# Reading a minibinder interface on Sco4008

The target, an HTH-type transcriptional repressor Sco4008 C-terminal domain-containing protein: MDAVEFDADDLPGWAVRMYDENLRHPELVRLVAWLRLERRPTGRLADPSGDEPKLAAIAAAQAAGRLRQGDPSDLLTLVIAMACAWSPTSSVYVATADEPAADHERRRALLRECVARAVAP

The starting 66-residue minibinder: SSENEKFFAKALKELSALKAEAIELRKEILYGGSGDIEKLKEELFDTYDEMEPISEEVFRRYYMPN

A model of the two together, with the target as the first chain:
Amino acid sequence: MDAVEFDADDLPGWAVRMYDENLRHPELVRLVAWLRLERRPTGRLADPSGDEPKLAAIAAAQAAGRLRQGDPSDLLTLVIAMACAWSPTSSVYVATADEPAADHERRRALLRECVARAVAP
Amino acid sequence: SSENEKFFAKALKELSALKAEAIELRKEILYGGSGDIEKLKEELFDTYDEMEPISEEVFRRYYMPN
Repeated sequence: MDAVEFDADDLPGWAVRMYDENLRHPELVRLVAWLRLERRPTGRLADPSGDEPKLAAIAAAQAAGRLRQGDPSDLLTLVIAMACAWSPTSSVYVATADEPAADHERRRALLRECVARAVAP
Repeated sequence: SSENEKFFAKALKELSALKAEAIELRKEILYGGSGDIEKLKEELFDTYDEMEPISEEVFRRYYMPN
């Protein structure tokens, strides 16, 4: 079964998949974050071509009334931030793969609900 | 996918090695006391520039798996 790509009509599901990826690759998350801190970036991070299809899909769903109004980039930014709340870059709590399954399911359920409410029209 | 996991394993190895190189360059800049500081800074930024495309591809695959 292939991984599900970005889907502007399932932003909660996409966020949960990011939570799961952060559990699978914590050292990569740390290294990417380390480089960002060393470069001291401001503004848009380097990957404009990777985000353009996502922004267009969000804008189309907004025009169709399926997502709340607002800047598509701002909305995407907030969804990613929520999905990374327990990542190795967290200021509060870093989740690890060896925690009980019930703890992960609790976090996934809350994440799904919060993202759904945040993006609803 | 299996191809993304192979890429992530290789990226981890490459980024870790480049980070170690960057750390040694920073130590030489701060504490070495010899050599051309501007040339060392140039080498450090070259190391960061080498890391950037690997980091961008990790990011790309992370959010668009497959």

The site is mostly helical. Target Leu28, Val29, Leu31, Val32, Trp34 and Leu35 form a hydrophobic strip, flanked by Glu21, Asn22 and His25 at one end and Glu38 and Arg39 at the other. The binder meets it with two helices and a terminal loop.

All structures and effects on binding here come from computation, not experiment. Each trial mutates the template, the best design so far, and is compared with it.

## 1. Positions 15 and 52

What comes of shortening a side chain on each helix, with p.Leu15Val and p.Glu52Asp? The variant ranks far worse and has no reliable pose. In the template, Leu15 rests against target Leu31, and Glu52 forms a salt bridge with target Arg39. Either shorter residue might fail to reach its partner.

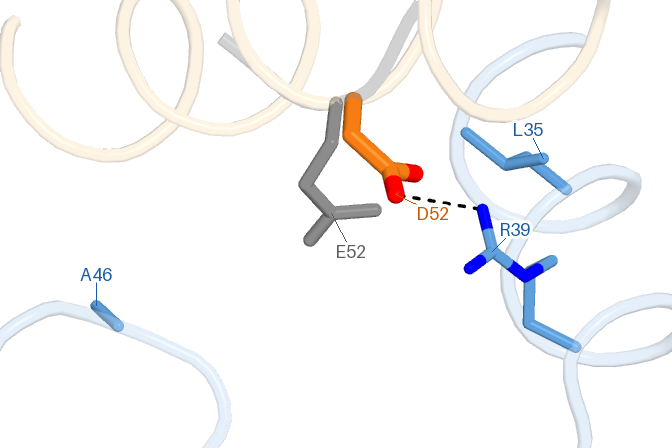
The p.Glu52Asp site, with the old side chain gray, the new one orange, and target Leu35, Arg39 and Ala46 blue. In every panel, a dashed line is a polar contact in that particular model; only those that persist from model to model count as bonds in the text.

## 2. Position 15

How does a larger side chain fare, with p.Leu15Phe? Predicted affinity falls sharply. No dependable structure shows why, but a rigid ring may not fit where leucine meets target Leu31.

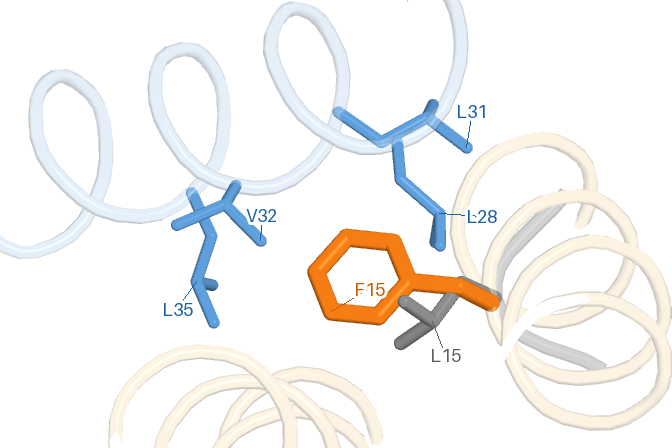
Mutation p.Leu15Phe among target Leu28, Leu31, Val32 and Leu35.

## 3. Positions 51 and 65

What about p.Met51Lys on the second helix, with p.Pro65Met in the loop? The modelled interaction gets much weaker, and the pose is uncertain. Template Met51 lies against target Trp34 and Leu35, whereas Pro65 only grazes target Val4 and Glu5. Charge on that hydrophobic patch is a plausible cost, though neither mutation is isolated.

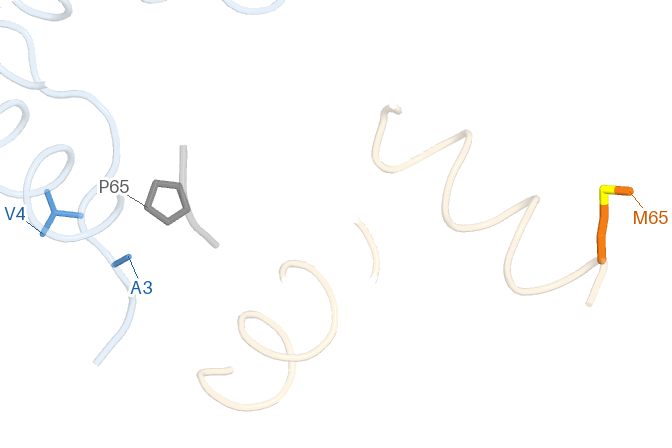
Mutation p.Pro65Met near target Ala3 and Val4, with the variant laid onto the template's pose.

## 4. Positions 11, 62 and 65

Where do p.Ala11Ile, p.Tyr62Val and p.Pro65Arg take the design? It ranks far worse and cannot be placed confidently. Ala11 and Pro65 had marginal contacts, while Tyr62 touched target Glu21, Asn22, His25 and Val29, hydrogen-bonding to the first two. Valine may be too short for that space, but the other mutations could also matter.

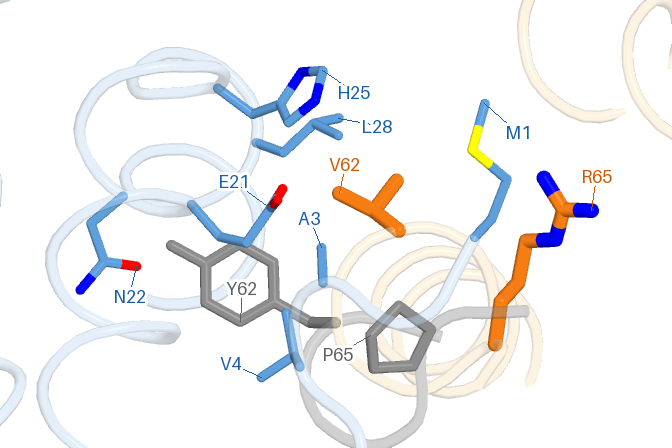
Mutations p.Tyr62Val and p.Pro65Arg, with target Val4, Glu21, Asn22 and His25.

## 5. Position 51

What if position 51 stays hydrophobic, with p.Met51Val? Predicted affinity falls steeply, leaving no trustworthy pose. Short, branched valine probably cannot match methionine's reach toward target Trp34 and Leu35, and it suits helices less well.

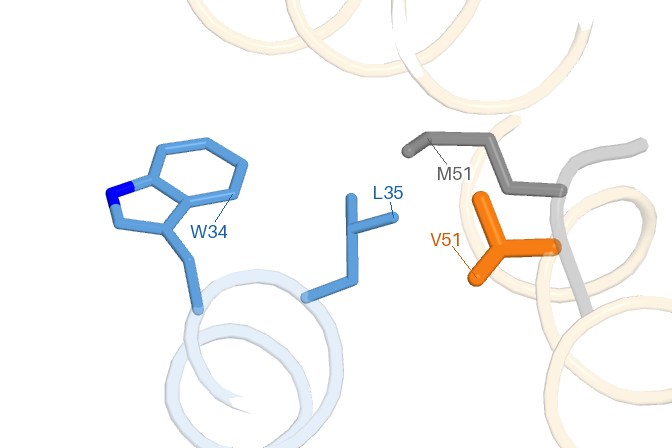
Mutation p.Met51Val beside target Trp34 and Leu35.

## 6. Positions 26 and 56

How do the charge changes p.Arg26Ile and p.Glu56Lys play out? The pair ranks far worse, with no convincing placement. Template Arg26, on the first helix, pairs with target Glu38, while Glu56 has no consistent target partner. Isoleucine cannot make that salt bridge, which may explain the loss.

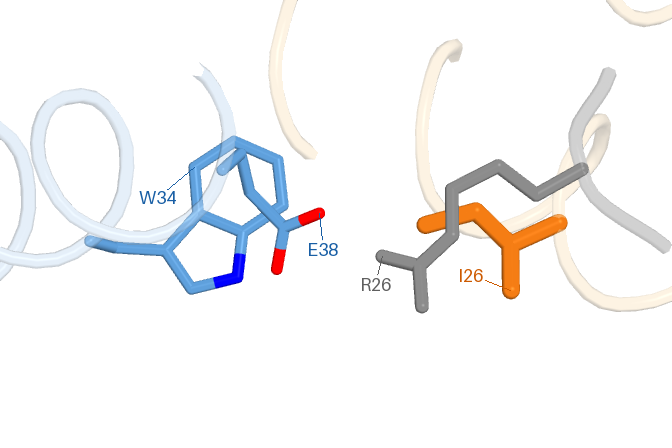
Mutation p.Arg26Ile beside target Trp34 and Glu38.

## 7. Positions 26 and 64

What follows from p.Arg26Lys with p.Met64Phe? Predicted affinity rises, and both mutations enter the template. Lys26 keeps the salt bridge to target Glu38, and Phe64 leans on target Lys54 as methionine did. These similar contacts do not reveal which mutation helps.

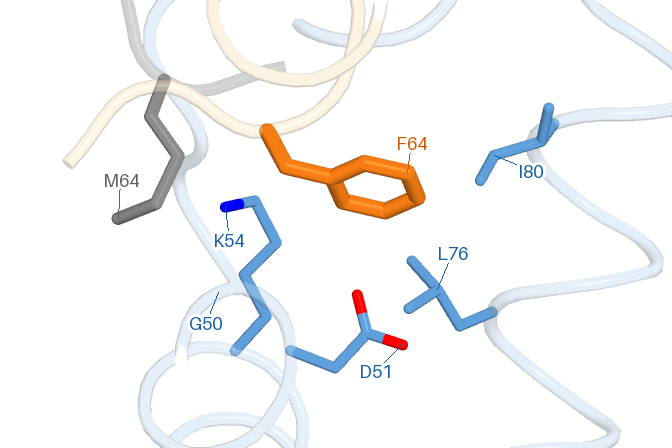
Mutation p.Met64Phe near target Lys54, Leu76 and Ile80, with the old binder laid onto the new pose.

## 8. Positions 8 and 52

How does this template respond to p.Phe8Trp and p.Glu52Val? The modelled interaction gets weaker. Trp8 retains contact with target His25 and Leu28 and gains a hydrogen bond to His25. Binder Glu5 loses its own bond to that histidine, along with a close approach to like-charged target Glu21. Val52 cannot form the salt bridge to target Arg39, a loss that may outweigh any gains.

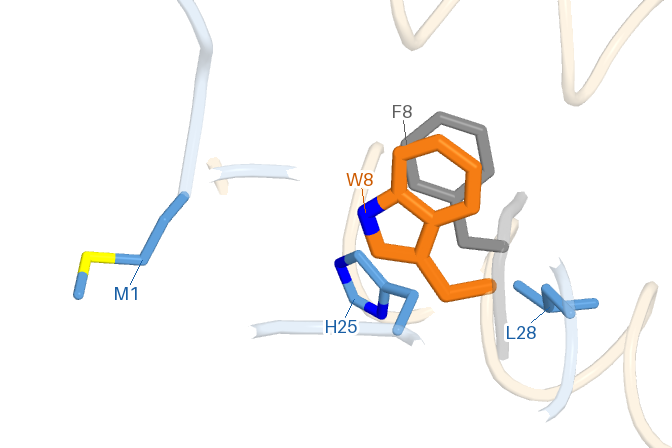
Mutation p.Phe8Trp beside target His25 and Leu28.

## 9. Positions 8, 12 and 52

And if p.Phe8Trp comes with p.Leu12Arg and p.Glu52Met? This variant ranks worse, and its pose is unresolved. Arginine brings charge where Leu12 met target Glu27 and Leu28, and methionine removes the charge that paired with target Arg39. Any of the three mutations could contribute.

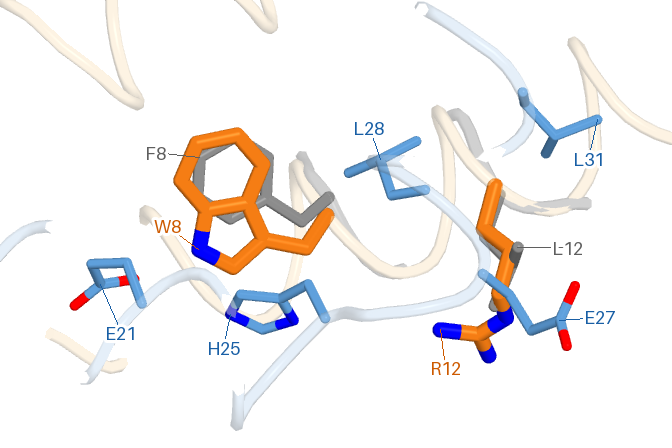
Mutations p.Phe8Trp and p.Leu12Arg, with target His25, Glu27 and Leu28.

## 10. Positions 11, 51 and 59

What do p.Ala11Ile, p.Met51Glu and p.Phe59Leu do together? Predicted affinity falls a long way, without a reliable pose. In the template, Ala11 brushes target Leu28, and Phe59 contacts target Arg36 and Ala46. Glu51 would put charge against target Trp34 and Leu35, a suspected cost that these combined mutations cannot confirm.

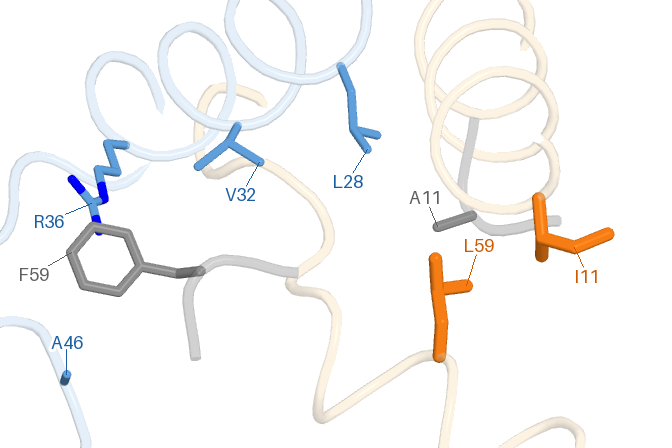
Mutations p.Phe59Leu and p.Ala11Ile near target Leu28, Arg36 and Ala46, with the variant laid onto the template's pose.

## 11. Positions 12, 56 and 64

Which way do p.Leu12Val, p.Glu56Lys and p.Phe64Met move the design? It ranks better and becomes the template, with methionine restored at 64. Val12 keeps target Leu28 but leaves Glu27, Lys56 has no steady target partner, and Met64 slips from target Lys54 to skim target Glu5.

Elsewhere, binder Tyr48 gains a backbone hydrogen bond with target Arg39, binder Tyr63 meets target Trp14, and binder Phe59 leaves target Arg36. The benefit may lie in this resettling, and no single mutation can claim it.

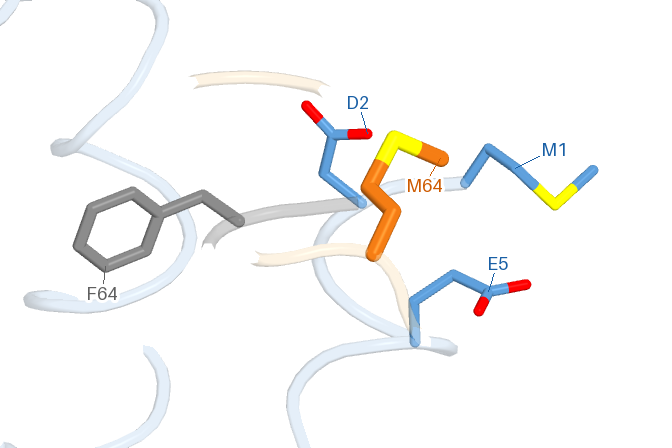
Mutation p.Phe64Met near target Met1, Asp2 and Glu5, with the old binder laid onto the new pose.

## 12. Position 48

What happens with p.Tyr48Ile on the second helix? The modelled interaction becomes far weaker. Tyrosine spans target Trp34, Leu35, Glu38 and Arg39, hydrogen-bonding to the last two, whereas isoleucine merely rests against Arg39. Binder Val58 also loses target Val32. The ring's breadth and its hydroxyl probably both suit this border between hydrophobic and charged surfaces.

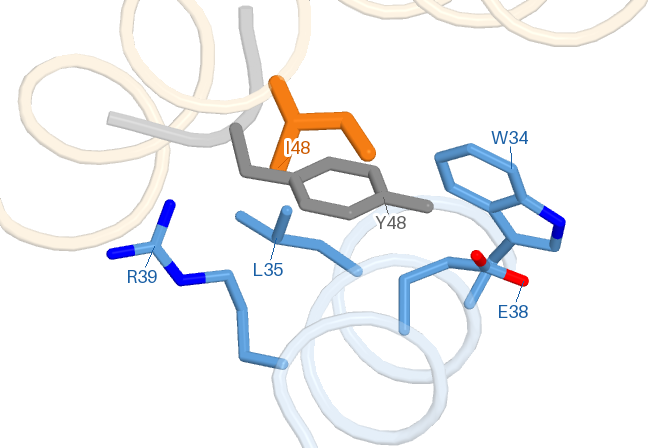
Mutation p.Tyr48Ile among target Trp34, Leu35, Glu38 and Arg39.

## 13. Position 22

What does p.Ala22Tyr do on the first helix? Predicted affinity falls. Alanine hardly reaches target Trp34, while tyrosine contacts it and hydrogen-bonds to target Glu38. However, binder Tyr48 loses those same interactions, suggesting that the two rings compete. A new salt bridge from binder Asp49 to target Arg40 apparently does not compensate.

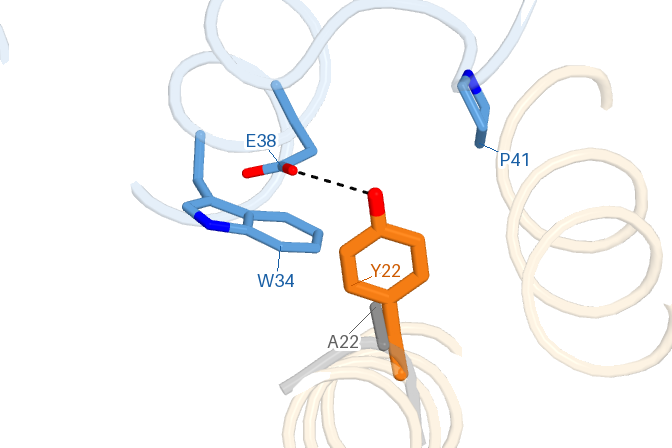
Mutation p.Ala22Tyr beside target Trp34, Glu38 and Pro41.

## 14. Position 62

How does p.Tyr62Met fare, late in the second helix? The modelled interaction gets much stronger, making this the template. Methionine gives up tyrosine's hydrogen bonds to target Glu21 and Asn22 and settles against Glu21, His25 and Val29. Binder Tyr63 now hydrogen-bonds to target Asn22, and binder Met64 regains target Lys54. A long, flexible side chain may fill the space while letting its neighbours fit better.

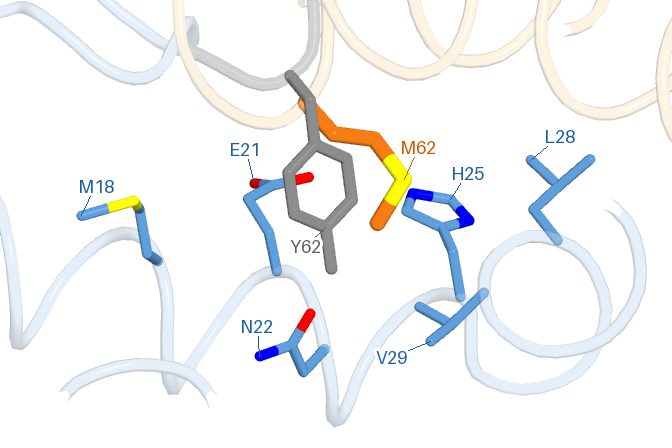
Mutation p.Tyr62Met among target Glu21, Asn22, His25 and Val29.

## 15. Positions 26, 48 and 64

What results from p.Lys26Tyr, p.Tyr48Lys and p.Met64Val? The combination ranks far worse. The salt bridge to target Glu38 passes to Lys48, and Tyr26 hydrogen-bonds to the same glutamate, but Lys48 misses target Trp34. Val64 still touches target Lys54, though the loop's backbone hydrogen bonds to it disappear. The cost may be shared.

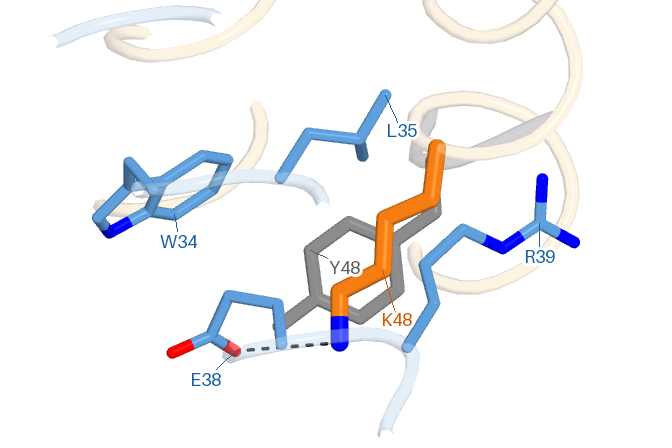
Mutation p.Tyr48Lys among target Trp34, Leu35, Glu38 and Arg39.

## 16. Position 55

What is the effect of p.Ser55Tyr on the second helix? Predicted affinity falls sharply. Serine scarcely meets target Val32 and Leu35, while tyrosine lies against both. The added contacts do not explain the loss, though the ring may crowd the interface.

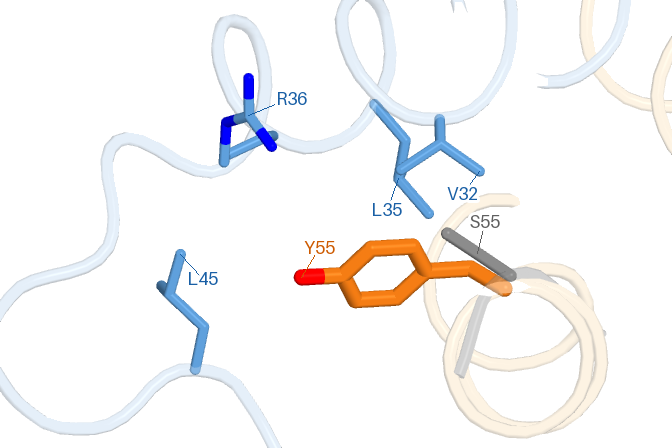
Mutation p.Ser55Tyr among target Val32, Leu35, Arg36 and Leu45.

## What this target wants

The best design comes from trial 14 and carries p.Leu12Val, p.Arg26Lys, p.Glu56Lys and p.Tyr62Met. It ranks far better than the start and has a confidently predicted interface.

Its sequence: SSENEKFFAKAVKELSALKAEAIELKKEILYGGSGDIEKLKEELFDTYDEMEPISKEVFRRMYMPN

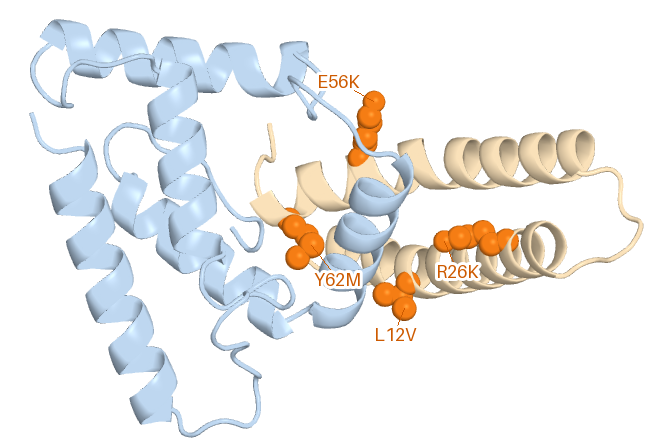
The final complex, with the target pale blue, the binder pale orange, and side chains that differ from the start as orange spheres.

The predictions favor covering the target's hydrophobic strip with binder Phe8, Val12, Leu15, Met51 and Val58. Shape appears to matter as well as hydrophobicity: leucine outranks phenylalanine at 15, and methionine outranks valine at 51.

Near target Glu38 and Arg39, they favor tyrosine at binder position 48, a positive side chain at 26, and the retained acidic residues at 49 and 52. At the other end, they favor flexible, hydrophobic Met62, with neighbouring Tyr63 hydrogen-bonding to target Asn22.

They disfavor tyrosine at binder positions 22 and 55, despite the contacts it adds. Charge at 51 and loss of either salt bridge at 26 or 52 also look worth avoiding, although that evidence comes only from combined mutations.